# An antibody Fv against ferrous iron transport protein A

The binder covered a patch of ferrous iron transport protein A, from a Planctomycetaceae bacterium, where an acidic strand lay beside nonpolar side chains and the amino terminus. All structures here were computed, and every verdict on binding came from prediction rather than measurement.

Target: MFPLESLRSGETGRVVDVDGQLDLVQRLQELGLRLGATVQMLRSGSPLLIAIDGQRLSFRPDQRAMVLVEPAV

Starting design: VH: EVQLLESGGGLVQPGGSLRLSCAASGFNFSSRAMSWVRQAPGKGLEWVSAISDDGGSTYYADSVKGRFTISRDNSKNTLYLQMNSLRAEDTAVYYCVKVTGPNRPGSPSILVSWGRGTTVTVSS VL: QSVLTQPPSVSEAPGQRVTIACSGSSSNIGYNFVSWYQQLPGKAPTLLIYYDSFRASGVSDRFSGSKSGTSASLAISGLQSEDEADYYCAAWDSSTNSTVFGGGTKVTVL

Folding the sequences together gives this model.
């Protein structure tokens, strides 16, 4: 497994862990970054752009919370 | 803020027993694997034990197997290490460690957050 | 003896670059990801680098990690007095089903 921000554009990962400060973890999960969710990197960098559950999310990886993924098909 | 506060260290005779505790706060304790790592005086780090989030899986270094028991109480956000049959080589600072990574047996783990440690001295 | 091999010490002048080698085997570094920990004098260790090359939250970009084969390296650029610490590499060892550490490297800023 590896950090979400390490995905290249077009790559897809499956969320296997969300860890950090309680309020940050809750916010990320409310945005759809929950265990088992499939995420596609649309544009890497800071801020990054991802697709999840048919929605596009943009955020800056200021990592007081870690989102870990594994490859998905 | 993640906090890990170890307690229960002290001076004990060889063959004696101690129970270490680690009070955890600032994260979802029941969803995280936990570990104990120790450091003998003037020496490097030595991994001791790990436990899964629900307590269903436990792992031990060969040097402590059969003598130490890791456990947790998720209702109290507390990690424990029961140390029996203590030997002089068990003398160390013991660190409580929060782990991040896949919550399954044998998987690589990241030692994300460390407590300040509690000192165990085994001496006659 | 530690399972992973690190030099016992390295030193350099302020502003310079140091590297710390960490040598292992196929059952640990060659097969599994490396993490690095910083231990300031009298303090507990803190996570510095994980998954070979990713910096933990709040870690300066002066720190970088890399891996090649069964060896890993931590580099510190722009060396500062606050970087004086012990540095440990670690990896899972698939043959022993345990985490193994290097012996630690003391960094001194001249």
């Amino acid at each position: 497994m590896f950090p979400l921000e390490s995905l290249r554009s077009g790559e897809t990962g499956r969320v296997v862990d969300v860890d950090g400060q309680l309020d940050l973890v809750q916010r990320l999960q409310e945005l759809g970054l929950r265990l088992g969710a499939t995420v596609q990197m649309l544009r890497s960098g800071s801020p990054l752009l991802i697709a999840i559950d048919g929605q596009r999310l943009s955020f800056r990886p200021d990592q007081r919370a870690m989102v870990l993924v594994e490859p998905a098909v | 803020e993640v906090q890990l506060l170890e307690s229960g260290g002290g001076l004990v005779q060889p063959g004696g027993s101690l129970r270490l505790s680690c009070a955890a706060s600032g994260f979802n304790f029941s969803s995280r694997a936990m570990s104990w790592v120790r450091q003998a005086p003037g020496k490097g780090l030595e991994w001791v034990s790990a436990i899964s989030d629900d307590g269903g899986s436990t792992y031990y270094a060969d040097s402590v197997k059969g003598r130490f028991t890791i456990s947790r109480d998720n209702s109290k956000n507390t990690l424990y290490l029961q140390m029996n049959s203590l030997r002089a080589e068990d003398t160390a600072v013991y660190y409580c460690v929060k782990v991040t990574g896949p919550n399954r047996p044998g998987s690589p783990s990241i030692l994300v957050s460390w407590g300040r440690g509690t000192t165990v001295t085994v001496s006659s | 003896q530690s399972v992973l091999t690190q030099p016992p010490s390295v030193s350099e002048a302020p502003g310079q670059r140091v590297t710390i080698a960490c040598s292992g085997s196929s059952s640990n570094i060659g097969y599994n990801f490396v993490s690095w920990y910083q231990q300031l004098p009298g303090k507990a260790p803190t996570l510095l680098i994980y998954y070979d090359s990713f910096r933990a939250s709040g870690v300066s970009d002066r720190f970088s990690g890399s891996k090649s084969g069964t060896s890993a390296s931590l580099a510190i650029s722009g060396l500062q007095s606050e970087d004086e610490a012990d540095y440990y590499c670690a990896a899972w060892d698939s043959s022993t089903n345990s985490t193994v550490f290097g012996g630690g490297t003391k960094v001194t800023v001249l």

HC and LC mark the binder's heavy and light chains, each numbered sequentially. Initially, HC Arg32, Lys98 and Thr100 met target Asp19, while LC Tyr50, Tyr51 and Phe54 gathered around target Pro3.

## Serine in place of HC Pro102

Serine in place of HC Pro102 was predicted to benefit binding. In CDR-H3, proline had rested against target Met1, which serine only grazed. The contacts did not explain the gain, though the loop may have relaxed without proline's ring. This mutant became the best design so far.

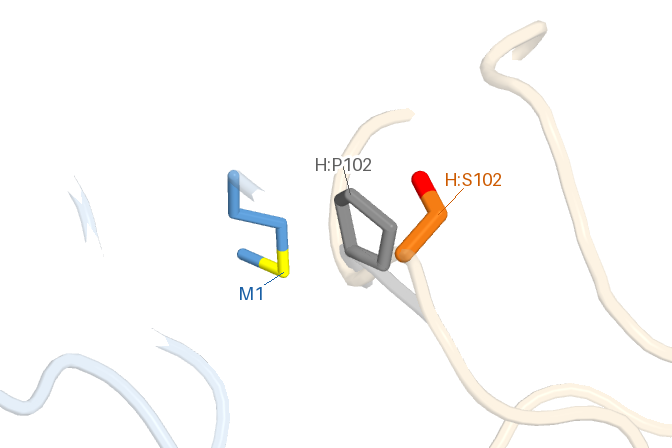
Serine (orange) in place of HC Pro102 (gray) near target Met1 (blue), with the old binder laid onto the new pose. Each close-up shows one of several predicted models, with close polar atoms joined by dashes; the text follows the consensus of the predictions, so the two can differ.

## Asparagine in place of HC Gly101

For asparagine in place of HC Gly101, the predicted change in binding was a large decrease. Glycine had only brushed target Met1 and Leu68, yet the mutant could not be placed reliably. Perhaps the loop had no room for a side chain there.

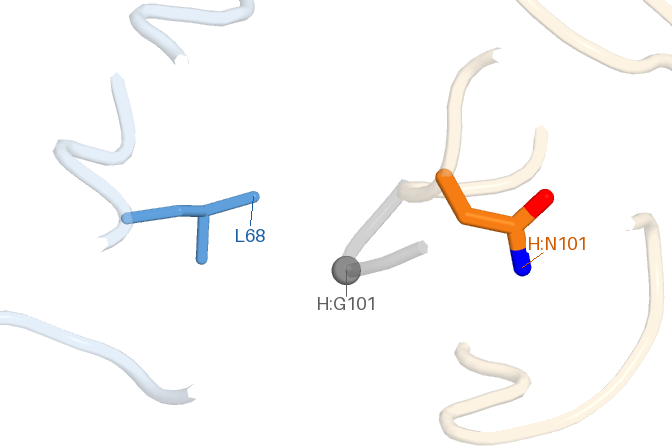
Asparagine in place of HC Gly101 near target Leu68, with the mutant laid onto the earlier pose.

## Proline in place of LC Ser57

With proline in place of LC Ser57, predicted binding went down. This CDR-L2 serine had touched target Asp62 and made a backbone hydrogen bond to Gln63. Proline lay against target Gln63, Arg64 and Met66 in a shifted pose without that bond, plausibly because it has no amide hydrogen to donate.

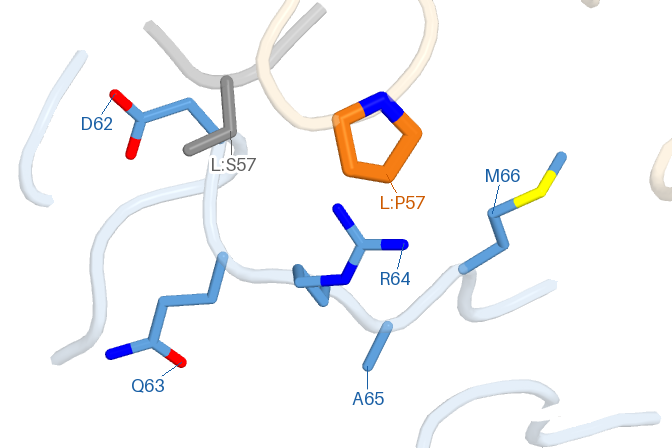
Proline in place of LC Ser57, beside target residues Asp62 through Met66.

## Threonine in place of HC Lys98

Threonine in place of HC Lys98 was predicted to be highly detrimental to binding. Lysine had formed a salt bridge from CDR-H3 to target Asp19, and the mutant found no dependable pose. A short, neutral side chain probably could not replace that pairing.

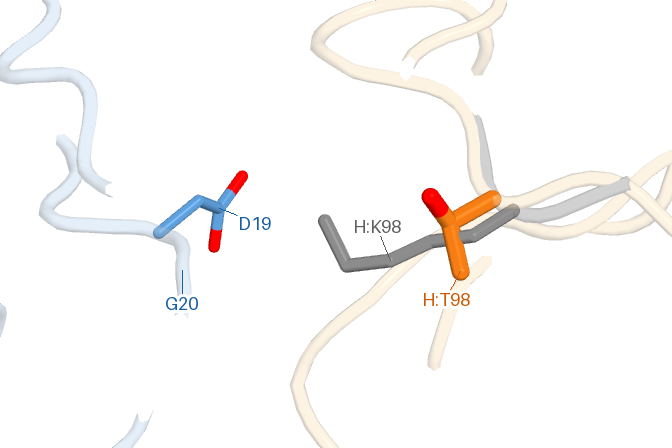
Threonine in place of HC Lys98, with target Asp19 and Gly20.

## Arginine in place of LC Tyr50

Arginine in place of LC Tyr50 brought a large decrease in computed binding. The framework tyrosine had contacted target Pro3, Glu5, Gln63 and Met66 and hydrogen-bonded to Glu5. Arginine left the pose uncertain, suggesting that this partly nonpolar patch suited a ring better than a flexible cation.

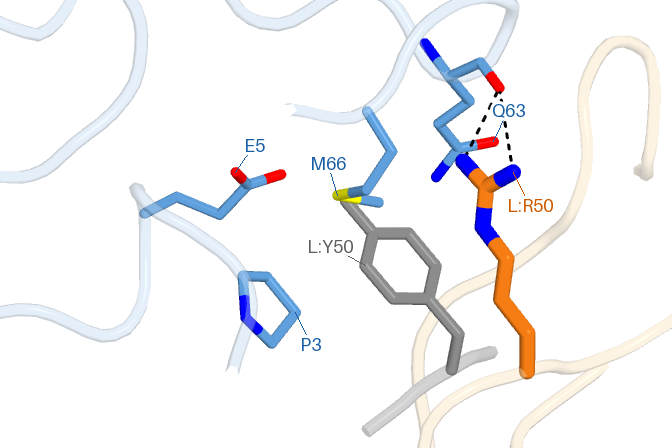
Arginine in place of LC Tyr50, with target Pro3, Glu5, Gln63 and Met66.

## Tyrosine in place of HC Thr100

With tyrosine in place of HC Thr100, modelled binding fell. Threonine had hydrogen-bonded to target Asp19 and touched Met66. Tyrosine lay against both, reached target Leu68 and bonded to the backbone from Met66 to Leu68. However, the Asp19 bond disappeared and the pose shifted, apparently outweighing the additions.

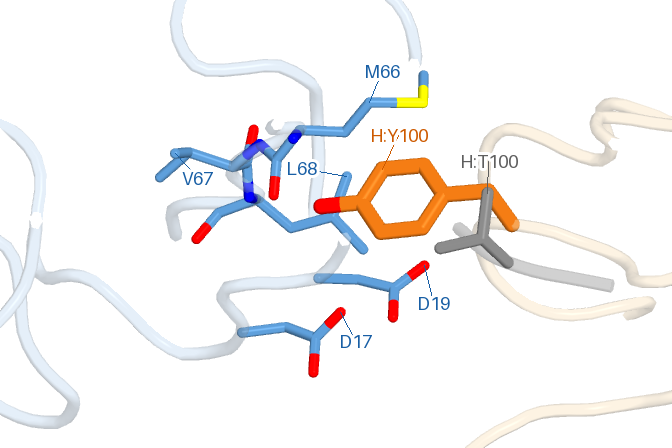
Tyrosine in place of HC Thr100, with target Asp19, Met66, Val67 and Leu68.

## Tyrosine in place of HC Arg32

Tyrosine in place of HC Arg32 was predicted to harm binding severely. From CDR-H1, arginine had formed salt bridges with target Asp17 and Asp19 and a hydrogen bond to the Val18 backbone. The mutant had no trustworthy placement, presumably because a neutral ring could not complement the paired acids.

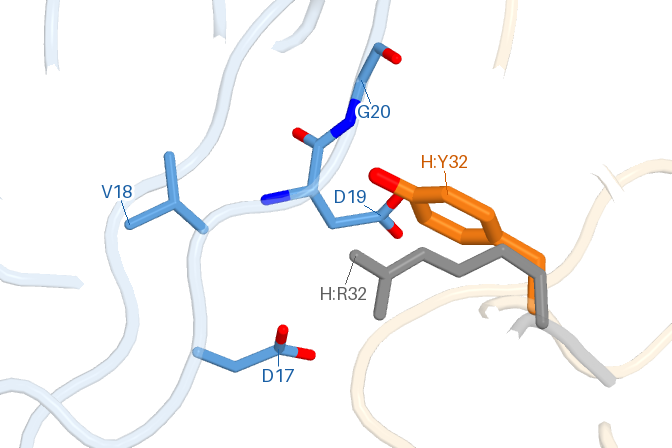
Tyrosine in place of HC Arg32 near target Asp17, Val18 and Asp19, with the mutant laid onto the earlier pose.

## Histidine in place of HC Thr100

For histidine in place of HC Thr100, the computed change in binding was an increase. Histidine kept the hydrogen bond to target Asp19 and the contact with Met66, while adding packing against Asp19 and Leu68. Its compact, polar ring seemed to serve acidic and nonpolar neighbours alike. It joined HC Ser102 in the best design so far.

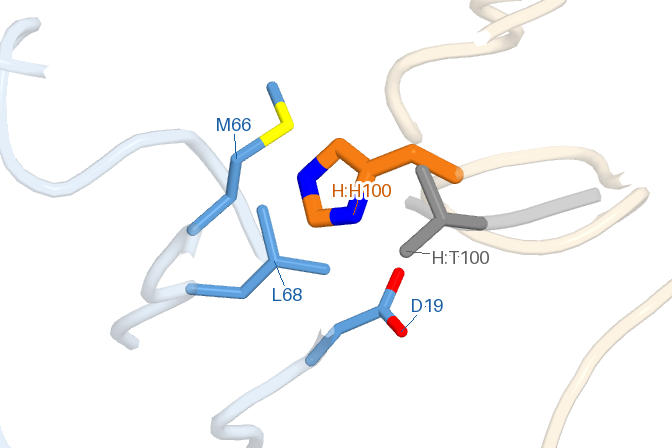
Histidine in place of HC Thr100, with target Asp19, Met66 and Leu68.

## Phenylalanine in place of HC His100

With phenylalanine in place of HC His100, predicted binding dropped sharply. The ring touched the same residues but could not hydrogen-bond to target Asp19, and HC Arg32 lost its bond to target Val18. As with tyrosine, packing appeared to be no substitute for the Asp19 bond.

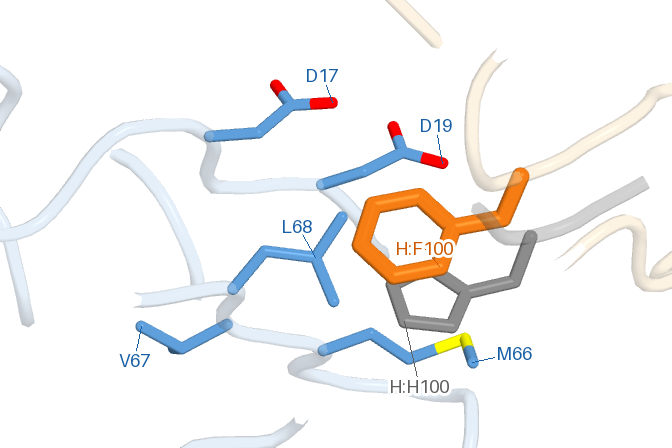
Phenylalanine in place of HC His100, with target Asp17, Asp19, Met66 and Leu68.

## Tyrosine in place of LC Phe33

Tyrosine in place of LC Phe33 was predicted to be roughly neutral for binding. Either CDR-L1 ring rested on target Pro3, and the added hydroxyl found no evident partner. Phenylalanine was retained.

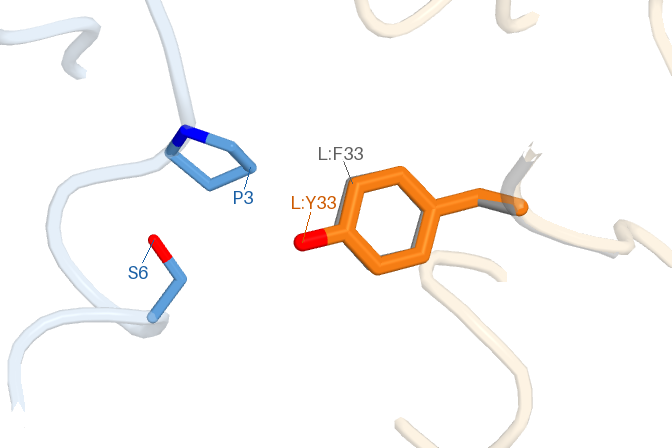
Tyrosine in place of LC Phe33, with target Pro3 and Ser6.

## Isoleucine in place of HC Ser109

Isoleucine in place of HC Ser109 gave a large increase in predicted binding. Neither residue touched the target consistently, but nearby HC Ser107 now lay against target Met1, their backbones joined by a hydrogen bond. The branched side chain may have steadied CDR-H3 in a favorable shape. It was added to the best design so far.

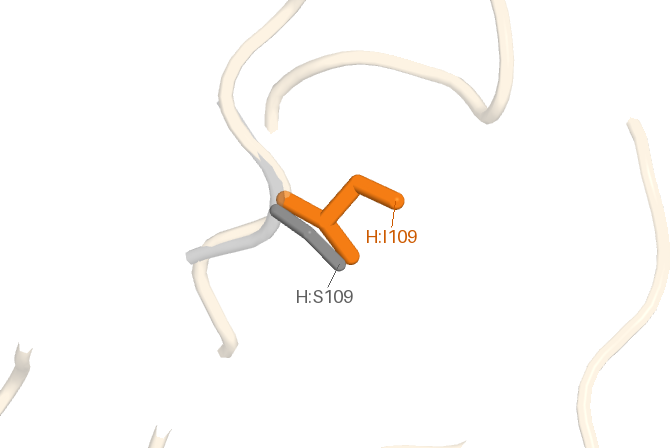
Isoleucine in place of HC Ser109, with no target residue close enough to draw.

## Glycine in place of LC Ser57

With glycine in place of LC Ser57, modelled binding stayed about level. Packing and a hydrogen bond with target Arg64 were lost, but the backbone bond to target Gln63 survived. Taken with the proline mutant, this suggested that the backbone mattered more than the side chain. Serine was kept.

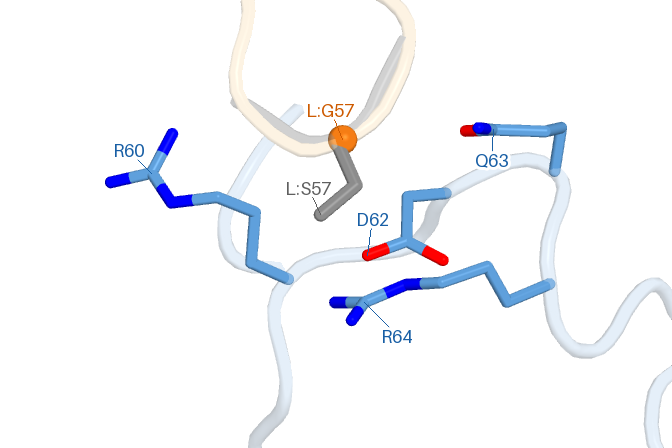
Glycine in place of LC Ser57, with target Asp62, Gln63 and Arg64.

## Arginine in place of HC Gly101

Arginine in place of HC Gly101 was predicted to weaken binding greatly. Glycine had skimmed target Asp19 and Leu68, and arginine only grazed the latter. HC Ser107 lost its hold on target Met1, and HC Pro108 left target Leu68. Like asparagine, arginine probably distorted the loop.

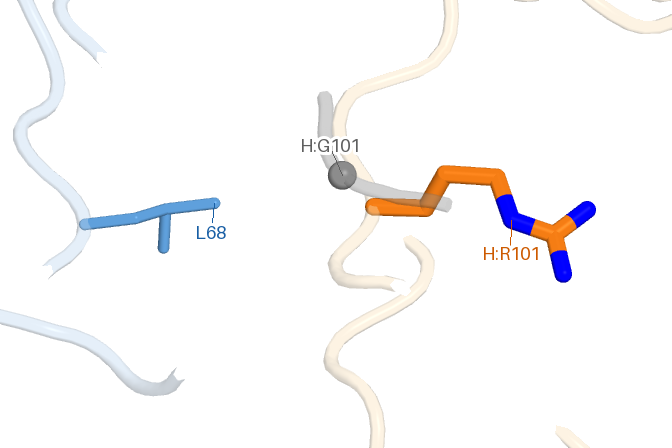
Arginine in place of HC Gly101, near target Leu68.

## Leucine in place of HC Gly106

For leucine in place of HC Gly106, the computed result was a steep decrease in binding. Glycine's faint contacts with target Met1 and Phe2 gave way to no stable contact, and HC Ser107 again parted from target Met1. The loop may have needed glycine's backbone freedom.

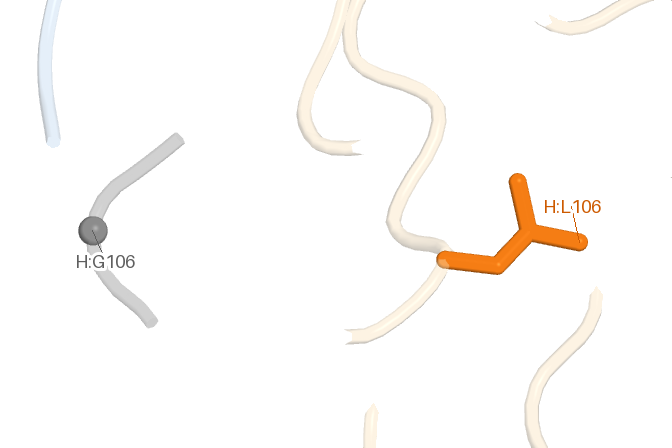
Leucine in place of HC Gly106, with the old binder laid onto the new pose and no target residue near enough to draw.

## Methionine in place of HC Arg32

With methionine in place of HC Arg32, predicted binding fell heavily. Arginine had engaged target Asp17, Val18 and Asp19, whereas the mutant yielded no reliable pose. Methionine is long and flexible but uncharged, so this result, like tyrosine's, pointed to the guanidinium group.

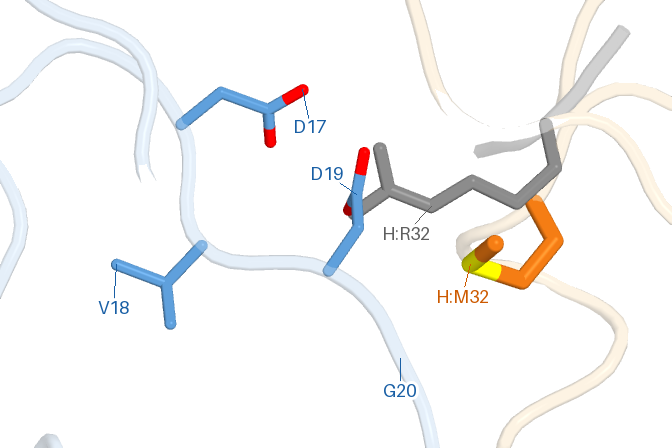
Methionine in place of HC Arg32, with target Asp17, Val18 and Asp19.

## HC Ser102, His100 and Ile109 together

The overall best design carried serine in place of HC Pro102, histidine in place of HC Thr100 and isoleucine in place of HC Ser109. It was predicted to bind far better than the start, with a confidently modelled interface.

Final design: VH: EVQLLESGGGLVQPGGSLRLSCAASGFNFSSRAMSWVRQAPGKGLEWVSAISDDGGSTYYADSVKGRFTISRDNSKNTLYLQMNSLRAEDTAVYYCVKVHGSNRPGSPIILVSWGRGTTVTVSS VL: QSVLTQPPSVSEAPGQRVTIACSGSSSNIGYNFVSWYQQLPGKAPTLLIYYDSFRASGVSDRFSGSKSGTSASLAISGLQSEDEADYYCAAWDSSTNSTVFGGGTKVTVL

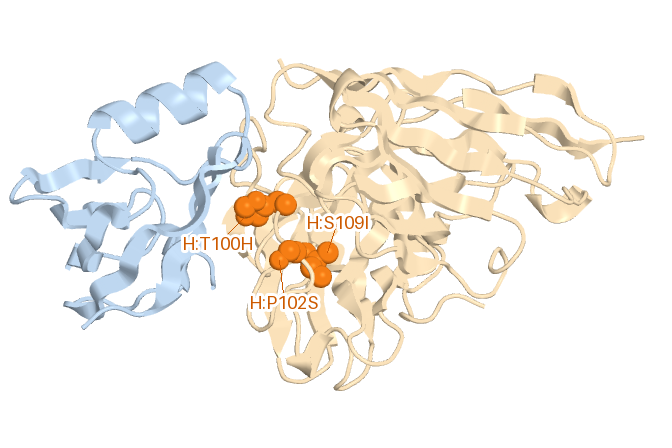
The final complex, with the target pale blue, the binder pale orange and the mutated side chains as orange spheres.

## What the target wanted

The predictions favored positive charges at HC Arg32 and Lys98, facing the target's acidic strand. At HC position 100 they preferred histidine, which hydrogen-bonded to target Asp19 while covering Met66 and Leu68. They also favored keeping LC Tyr50 beside target Gln63 and Met66, and a backbone at LC position 57 able to bond to target Gln63. Either phenylalanine or tyrosine served at LC position 33.

Within CDR-H3, the predictions favored HC Gly101, Ser102, Gly106 and Ile109, probably for the loop shape that brought HC Ser107 to target Met1. They argued against neutralizing either charge, placing phenylalanine or tyrosine at HC position 100, giving those glycines larger side chains, and introducing arginine at LC position 50 or proline at LC position 57.